# Mutations in a minibinder against Rhodobacterales DsbA

The binder covered a broad surface of the periplasmic thiol:disulfide interchange protein DsbA from Rhodobacterales, spanning the N-terminal helix, several loops and a helix nearer the C-terminus. Hydrophobic patches there alternated with charged side chains.

Target sequence: MDRRYFLVAGAAAIAAGGAYFWPANSTTSLPGLGAANAQEAGEVDTSIVAEMSLGDPNAPVTVVEYASYTCPHCRSFHENTFKDIKAAYIDTGKVHFIYREVYFDRFGLWAAMVARCGGPERYFALADMIYAQQSDWARGDTPTVIVDKLKKIGLTAGLTPDELDACMQNEDMARAMVAVFQENSERDSIRSTPSFLINGDLVAGDKSFEEFSALLDEKLG

Starting binder: MKIPPILKDPDLYIKAIDYLDEFIDTGNTSKLAELVKSISDEEFDEFKKFRKDYLELKEELRNQ

The predicted pose of the binder on its target:
């Protein structure tokens, strides 16, 4: 047995409890993420990954949020703070807001592929729904249930089954999204989620409306 | 939540998260065994560090 195989076998004990309950009769295919295309090394077209933003591009303050759709603290910020920040600062022209995705796991990547499926105009409406339902879809009993719940969010937002299937099977987009995530998080020294750049100044962690608005007001003068 | 160390190759990153999640969900090691045999020694060292932090992250997410 290869020395590397002992490392893989050691991990088996951690997850064994989950495996014995999984029925083998599921008919739903899991999305492919591009594993089969590994032999075209070194060329990833990141230009196909749209930047997702809100507010006036000429606003005096720019906020970049790094967040994962599977992060509970990112959901907390979105539900408890972001919506009020949007109303007070983004919608009023004071803040240009950029959302940058972090993919902890394949489920966060799948969620982001659904969020992007309707293009930039639908992105934040889908992000709202994905965060609002995080405790339901992210804790699905199987990967198939998780995919089905994410697709249902897309259907509720007006996407068709064919559109969702095409988006979630788009391996070139998945590779590009991961490449963009890796380049951005390394460049900006992002080590945790949620994290923010406020006019380039790194602020880590979930913040209340009062805490975040104080940071923005200081930049606005 | 802490971000695991970056696997610089996006294709390796995607295989790693996909195959580790399949292992976590099903106990099947066949794709992981194939992956670790197919990568360089340097990539394998990166993968070991990533796997450690990834398993901790997944346990934290499960306990939400």
């Amino acid at each position: 047995m290869d020395r590397r195989y002992f490392l893989v076998a050691g991990a088996a004990a951690i997850a064994a409890g989950g495996a014995y309950f999984w029925p083998a009769n599921s008919t739903t295919s899991l999305p492919g993420l591009g594993a089969a295309n590994a032999q075209e090394a070194g060329e990833v077209d990141t230009s196909i990954v749209a930047e997702m933003s809100l507010g006036d591009p000429n606003a005096p303050v720019t906020v970049v949020e790094y967040a994962s759709y599977t992060c509970p603290h990112c959901r907390s910020f979105h539900e408890n703070t972001f919506k009020d920040i949007k109303a007070a600062y983004i919608d009023t022209g004071k803040v240009h807001f950029i959302y940058r995705e972090v993919y902890f796991d394949r489920f966060g990547l799948w969620a982001a592929m659904v969020a992007r499926c309707g293009g930039p105009e639908r992105y934040f409406a889908l992000a709202d729904m994905i965060y609002a339902q995080q405790s339901d879809w992210a804790r699905g009993d199987t990967p198939t249930v998780i995919v089905d719940k994410l697709k249902k969010i897309g259907l509720t937002a007006g996407l068709t089954p064919d559109e969702l299937d095409a988006c979630m099977q788009n391996e070139d987009m998945a590779r590009a999204m991961v490449a963009v995530f890796q380049e951005n998080s390394e460049r900006d020294s992002i080590r945790s989620t949620p994290s923010f750049l406020i006019n380039g100044d790194l602020v880590a962690g979930d913040k209340s409306f009062e805490e975040f608005s104080a940071l923005l007001d200081e930049k606005l003068g | 939540m802490k971000i695991p160390p970056i696997l610089k190759d996006p294709d390796l990153y995607i295989k790693a998260i996909d195959y580790l999640d399949e292992f976590i969900d099903t106990g099947n090691t066949s794709k992981l065994a194939e992956l670790v045999k197919s990568i360089s020694d340097e990539e394998f060292d990166e993968f070991k560090k990533f796997r450690k932090d990834y398993l901790e992250l997944k346990e934290e997410l499960r306990n939400q």

The 64-residue binder had three helices. Its N-terminal loop formed backbone hydrogen bonds with target R191 and T193, helix 1 ran from target V178 to R106, and helices 2 and 3 met target R4, L7 and V8. All structures and outcomes here came from a prediction model rather than measurement, and real binding may differ.

## D9->S and D21->E

Together, D9->S and D21->E were predicted to boost binding greatly, and this mutant became the current lead. Binder loop position 9 only grazed target Q182 either way. In helix 1, the longer E21 reached target F107 and stayed against R106, but lost the aspartate's salt bridge and hydrogen bond to that arginine. These contacts did not clearly explain the gain, and neither mutation was tested alone.

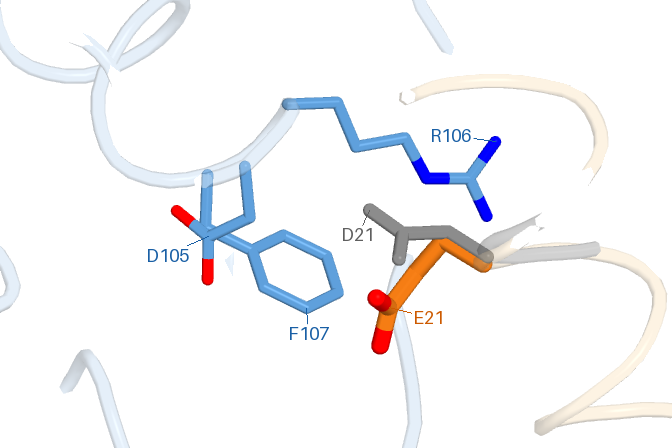
D21->E is shown with the old side chain in gray, the new one in orange and target D105, R106 and F107 in blue. The close-ups each come from a single predicted structure, whose polar contacts are dashed; the text goes by what most predictions agree on, which may be fewer bonds.

## P10->M and D11->G

The calculation strongly disfavored P10->M with D11->G. At the start of helix 1, P10 had rested on target V178 and A179, while D11 made only glancing contacts. The mutant could not be placed reliably. Losing a rigid proline while adding a flexible glycine may have loosened the first turn.

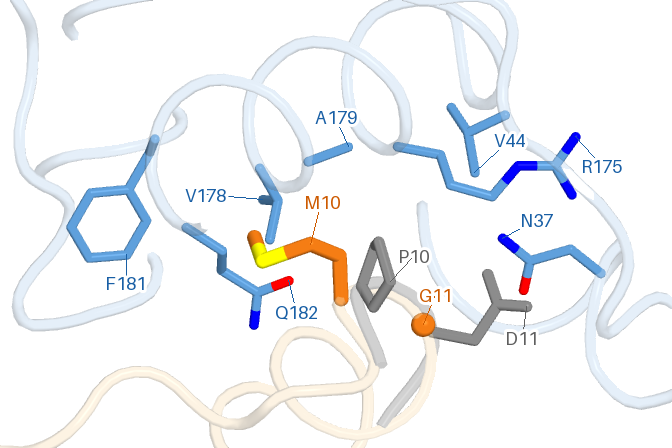
P10->M and D11->G are overlaid on the current lead's pose, near target R175, V178 and A179.

## Y13->L and R51->Y

The pair Y13->L and R51->Y was computed to be highly unfavorable. Binder Y13 had lain against target V178 and F181, and binder R51 against target L7 and A11, each also hydrogen bonding to the target backbone. No dependable pose emerged, and either mutation could have been responsible.

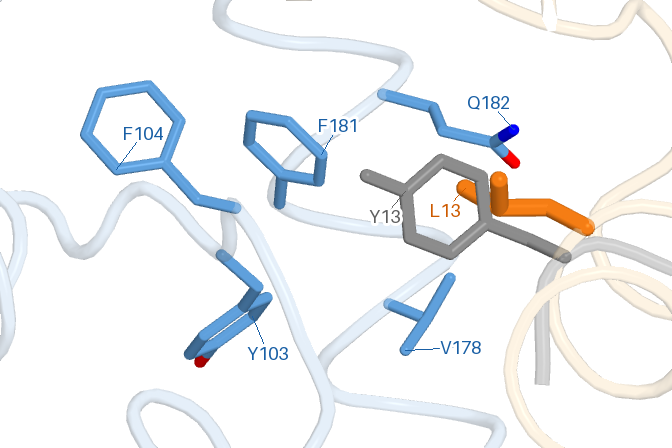
Y13->L is shown with target Y103, V178 and F181.

## D25->E and S40->T

D25->E with S40->T was predicted to be harmless but no improvement, and was not kept. In helix 1, E25 preserved both the charge and the contact with target P143. Binder loop position 40 lost a backbone hydrogen bond to target R4, at no evident net cost.

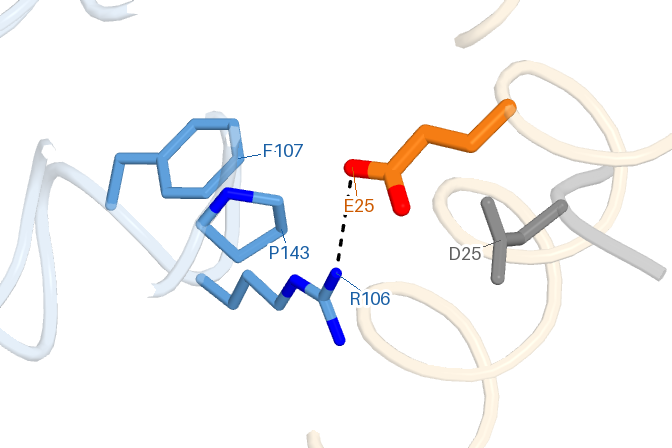
D25->E is shown near target R106, F107 and P143.

## D18->M

On its own, D18->M was predicted to diminish binding. This helix 1 aspartate had formed a salt bridge with target R106, whereas methionine lay against target L33 and R106 without a complementary charge. Added nonpolar contact apparently did not make up for the small acidic side chain.

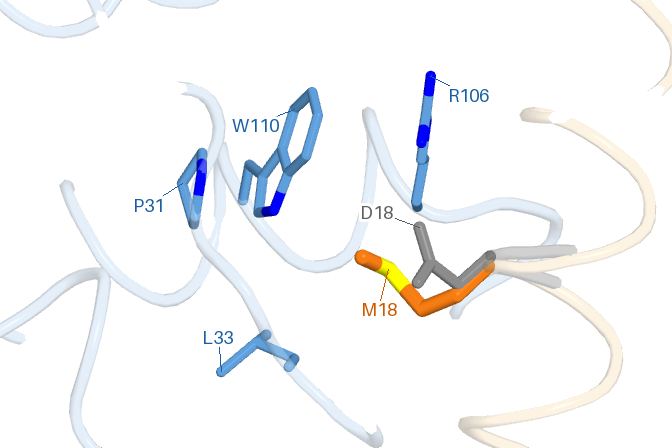
D18->M appears among target L33, R106 and W110.

## P4->G and I17->L

The mutant carrying P4->G and I17->L was disfavored by the calculation. Binder position 4 lost a faint contact with target F104, while L17 in helix 1 met target D105 and R106 as isoleucine had. A more flexible loop or altered side-chain branching could have accounted for the decline.

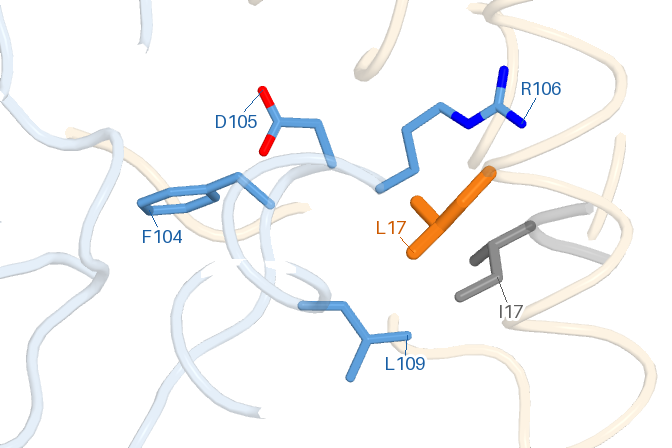
I17->L is shown beside target D105, R106 and L109.

## Y54->F

Y54->F was computed to be neutral and was not carried forward. Either ring in helix 3 leaned on target D105, suggesting that the hydroxyl contributed little.

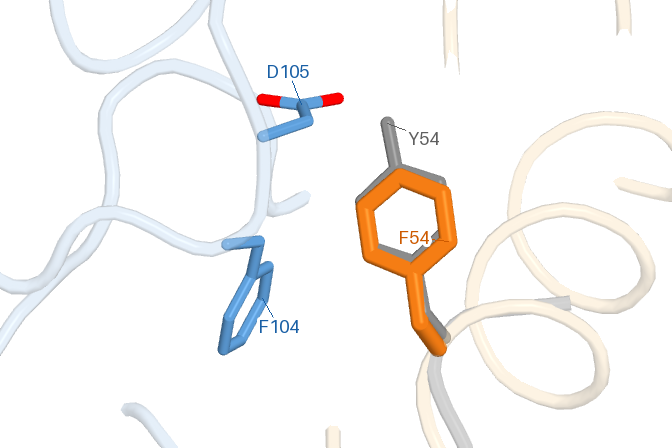
Y54->F is shown with target F104 and D105.

## Y13->F and S30->K

The calculation favored Y13->F with S30->K, and both entered the current lead. Binder F13 gave up the hydrogen bond to the backbone of target Y103 but nestled against Y103, V178 and F181, a nonpolar patch plausibly suited to a plain aromatic ring. Position 30 in helix 2 had no lasting target contact before or after, though an indirect contribution remained possible.

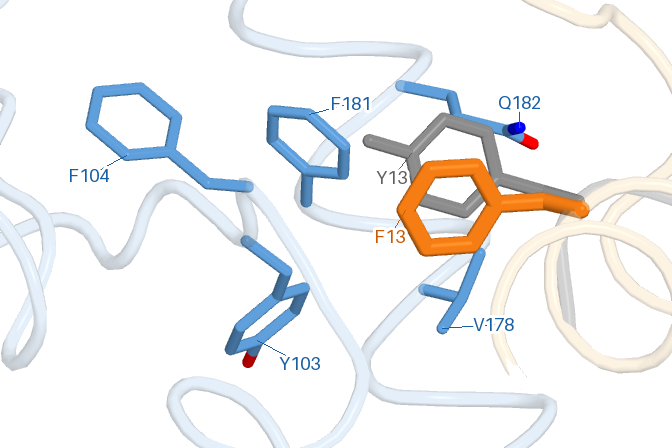
Y13->F appears among target Y103, V178 and F181.

## K8->Y and R51->Y

Combining K8->Y and R51->Y was predicted to be very harmful. Binder position 8 still only skimmed target Q182. In helix 3, Y51 lost the arginine's hydrogen bond to the target L7 backbone and its contact with A11. The binder shifted, and its V36 left target R4 and V8. Both mutants containing R51->Y fared poorly, which cast suspicion on it without isolating it.

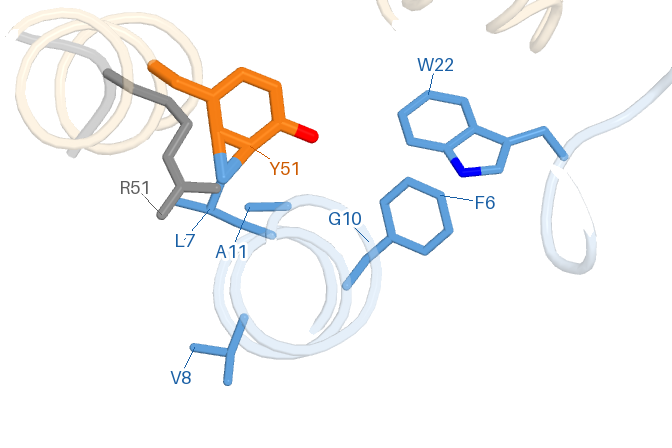
R51->Y is shown with target L7, V8 and A11.

## I3->K and K8->M

I3->K with K8->M was predicted to diminish binding sharply. Binder I3 had sat against target V102 and I190 and paired its backbone with target R191, while binder K8 was peripheral. The mutant's position was uncertain. A charge in this hydrophobic site was a likely, though unproven, cause.

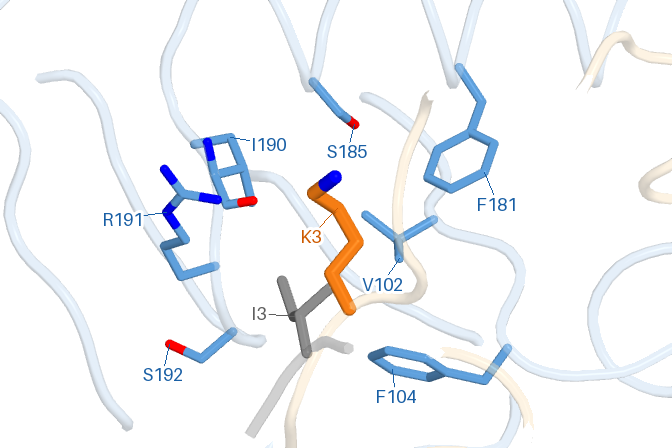
I3->K is shown near target V102, I190 and R191.

## D25->M and T26->V

The helix 1 mutations D25->M and T26->V were strongly disfavored by the calculation. Binder M25 extended from target P143 to F107, D141, T142 and I146, and binder V26 brushed P143. The pose moved, however, separating binder I14 from target L33 and binder L32 from target V8. The local gains may have come at the expense of the overall fit.

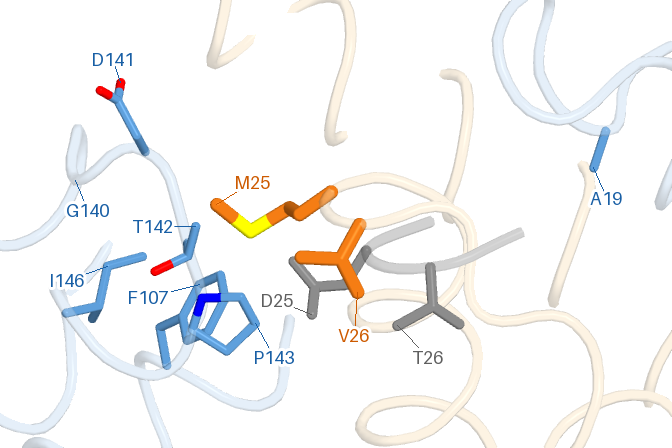
D25->M and T26->V appear beside target F107, P143 and I146.

## K8->L

The single mutation K8->L was computed to be unfavorable. Previously marginal, binder position 8 gained a backbone hydrogen bond to target Q182 as binder L7 lost its own. Binder F13 and I17 also lost contact with target F181 and D105, respectively, suggesting that the loop change disturbed helix 1.

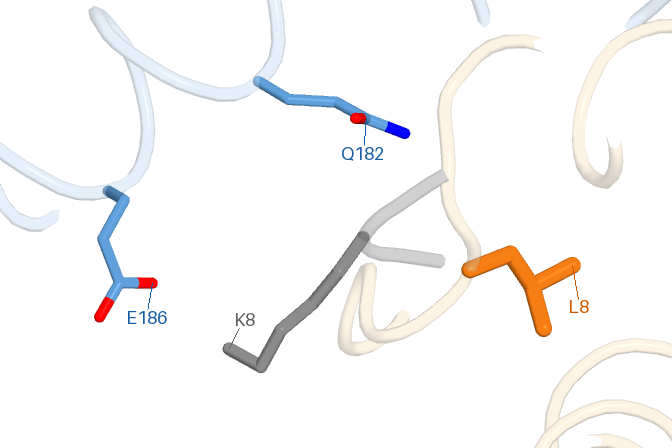
K8->L is shown with target Q182 and E186.

## P10->I and L57->E

P10->I together with L57->E was predicted to be severely harmful. Binder P10 had covered target V178 and A179, and L57 in helix 3 had touched target F104. As with the earlier P10 replacement, no reliable arrangement was found. Losing the proline or putting a charge beside an aromatic ring could each have contributed.

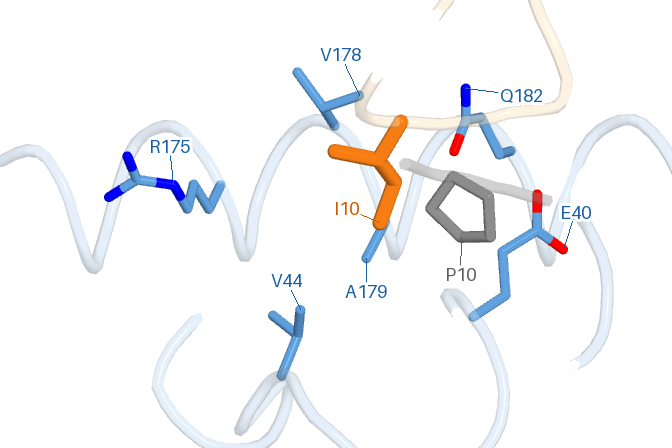
P10->I is shown near target V178, A179 and Q182.

## D18->M in the F13/K30 background

Applied to the updated current lead, D18->M was computed to be highly unfavorable. Here binder D18 had only grazed target L33, G34 and R106, while methionine pressed against L33, R106 and W110. No salt bridge was lost this time, so the contacts did not explain the penalty.

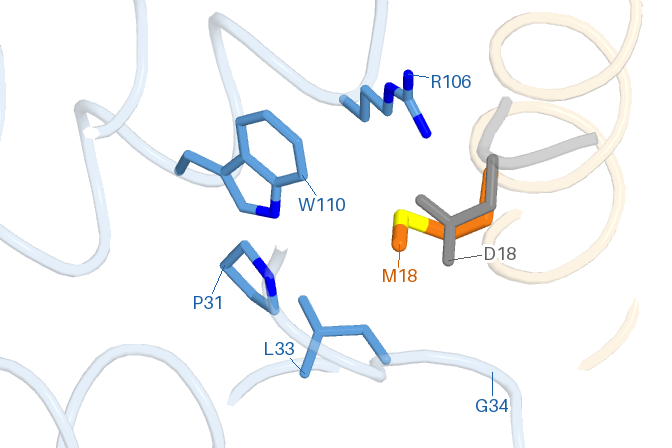
D18->M is shown with target L33, G34, R106 and W110.

## I3->Q and E21->I

The calculation heavily disfavored I3->Q with E21->I. The first put a polar group where the binder had met target V102 and I190, and the second removed an acid beside target R106. The complex could not be modelled with confidence. The result was consistent with a hydrophobic preference at position 3, although neither replacement there was tested alone.

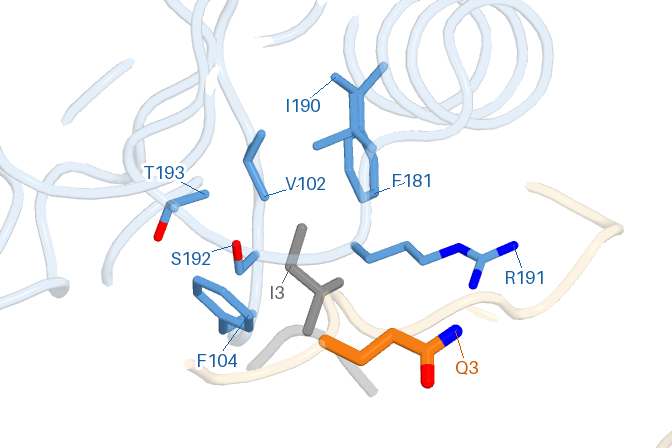
I3->Q appears among target V102, I190, R191 and T193.

## I6->S and I39->Y

The loop mutations I6->S and I39->Y were predicted to diminish binding greatly. Binder S6 replaced packing against target Q182 with a hydrogen bond, and binder position 39 lost its backbone hydrogen bond to target R4. The binder shifted and its F13 left target F181, so either isoleucine may have helped hold the pose.

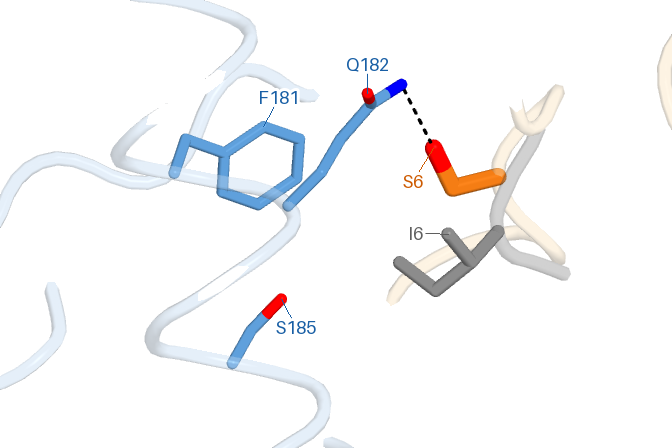
I6->S is shown beside target F181, Q182 and S185.

## P5->Y

P5->Y was predicted to be helpful and joined the current lead. Neither residue at this loop position touched the target consistently. Nearby, binder I6 gained contact with target S185, and binder S9 and P10 engaged target Q182, while binder D25 left target P143. Removing the proline may have let the loop settle more closely.

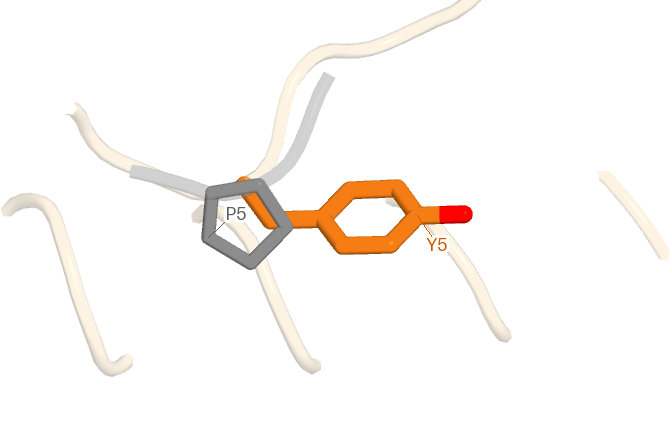
P5->Y is shown with no target residue close enough to be drawn.

## L7->K

The mutation L7->K was disfavored by the calculation. Binder position 7 lost its backbone hydrogen bond to target Q182, and the lysine only just reached target E186. Despite new hydrogen bonds nearby, binder I6 and P10 lost their packing against target Q182, suggesting that leucine had supported the loop's shape.

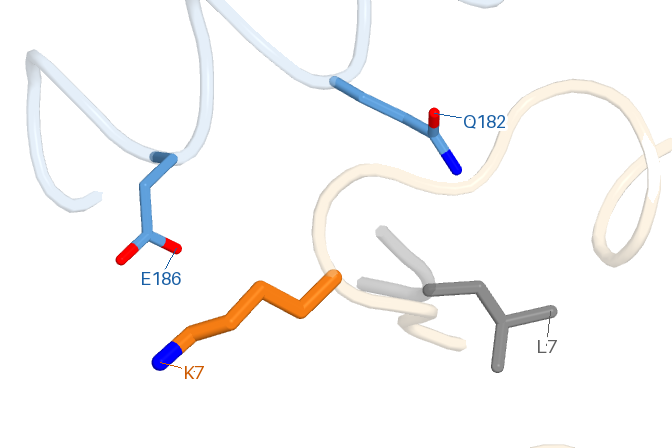
L7->K is shown near target Q182 and E186.

## The resulting design and the target's preferences

The best design combined P5->Y, D9->S, Y13->F, D21->E and S30->K. It was computed to be far more favorable than the start, with a confidently predicted interface.

Final binder: MKIPYILKSPDLFIKAIDYLEEFIDTGNTKKLAELVKSISDEEFDEFKKFRKDYLELKEELRNQ

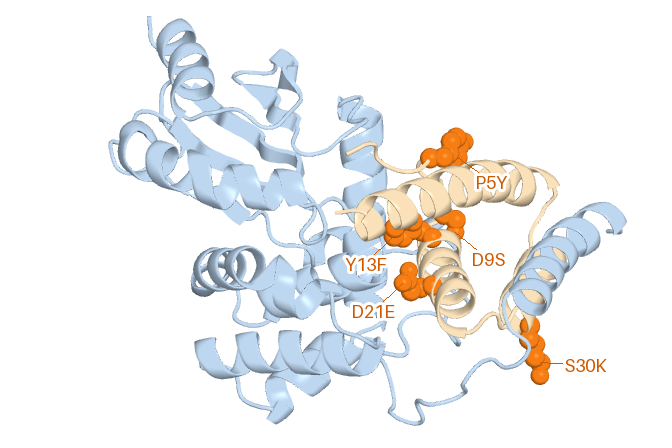
The whole complex is shown with the target in pale blue, the binder in pale orange and the mutated side chains as orange spheres.

The predictions favored hydrophobic binder residues along the N-terminal loop and early helix 1: M1 at target C71 and F104, I3 at V102 and I190, I6 at Q182, and P10, an aromatic F13 and I14 around V178. Binder acids complemented target arginines, with D11 at R175, D41 at R4, and D18, E21 and D25 around R106. In helix 3, F44 and R51 met target L7, L57 met target F104, and K58 paired with target D105. Several of these roles rested on modelled contacts alone.

The calculations tolerated phenylalanine at binder position 54 and glutamate at 25, but argued against methionine at 18, leucine at 8 and lysine at 7. Less directly, paired mutations warned against polar residues at 3, replacing P10, and tyrosine at 51. Overall, the predictions favored preserving the loop's fit and the binder's pose over adding nonpolar contact near target R106 and P143.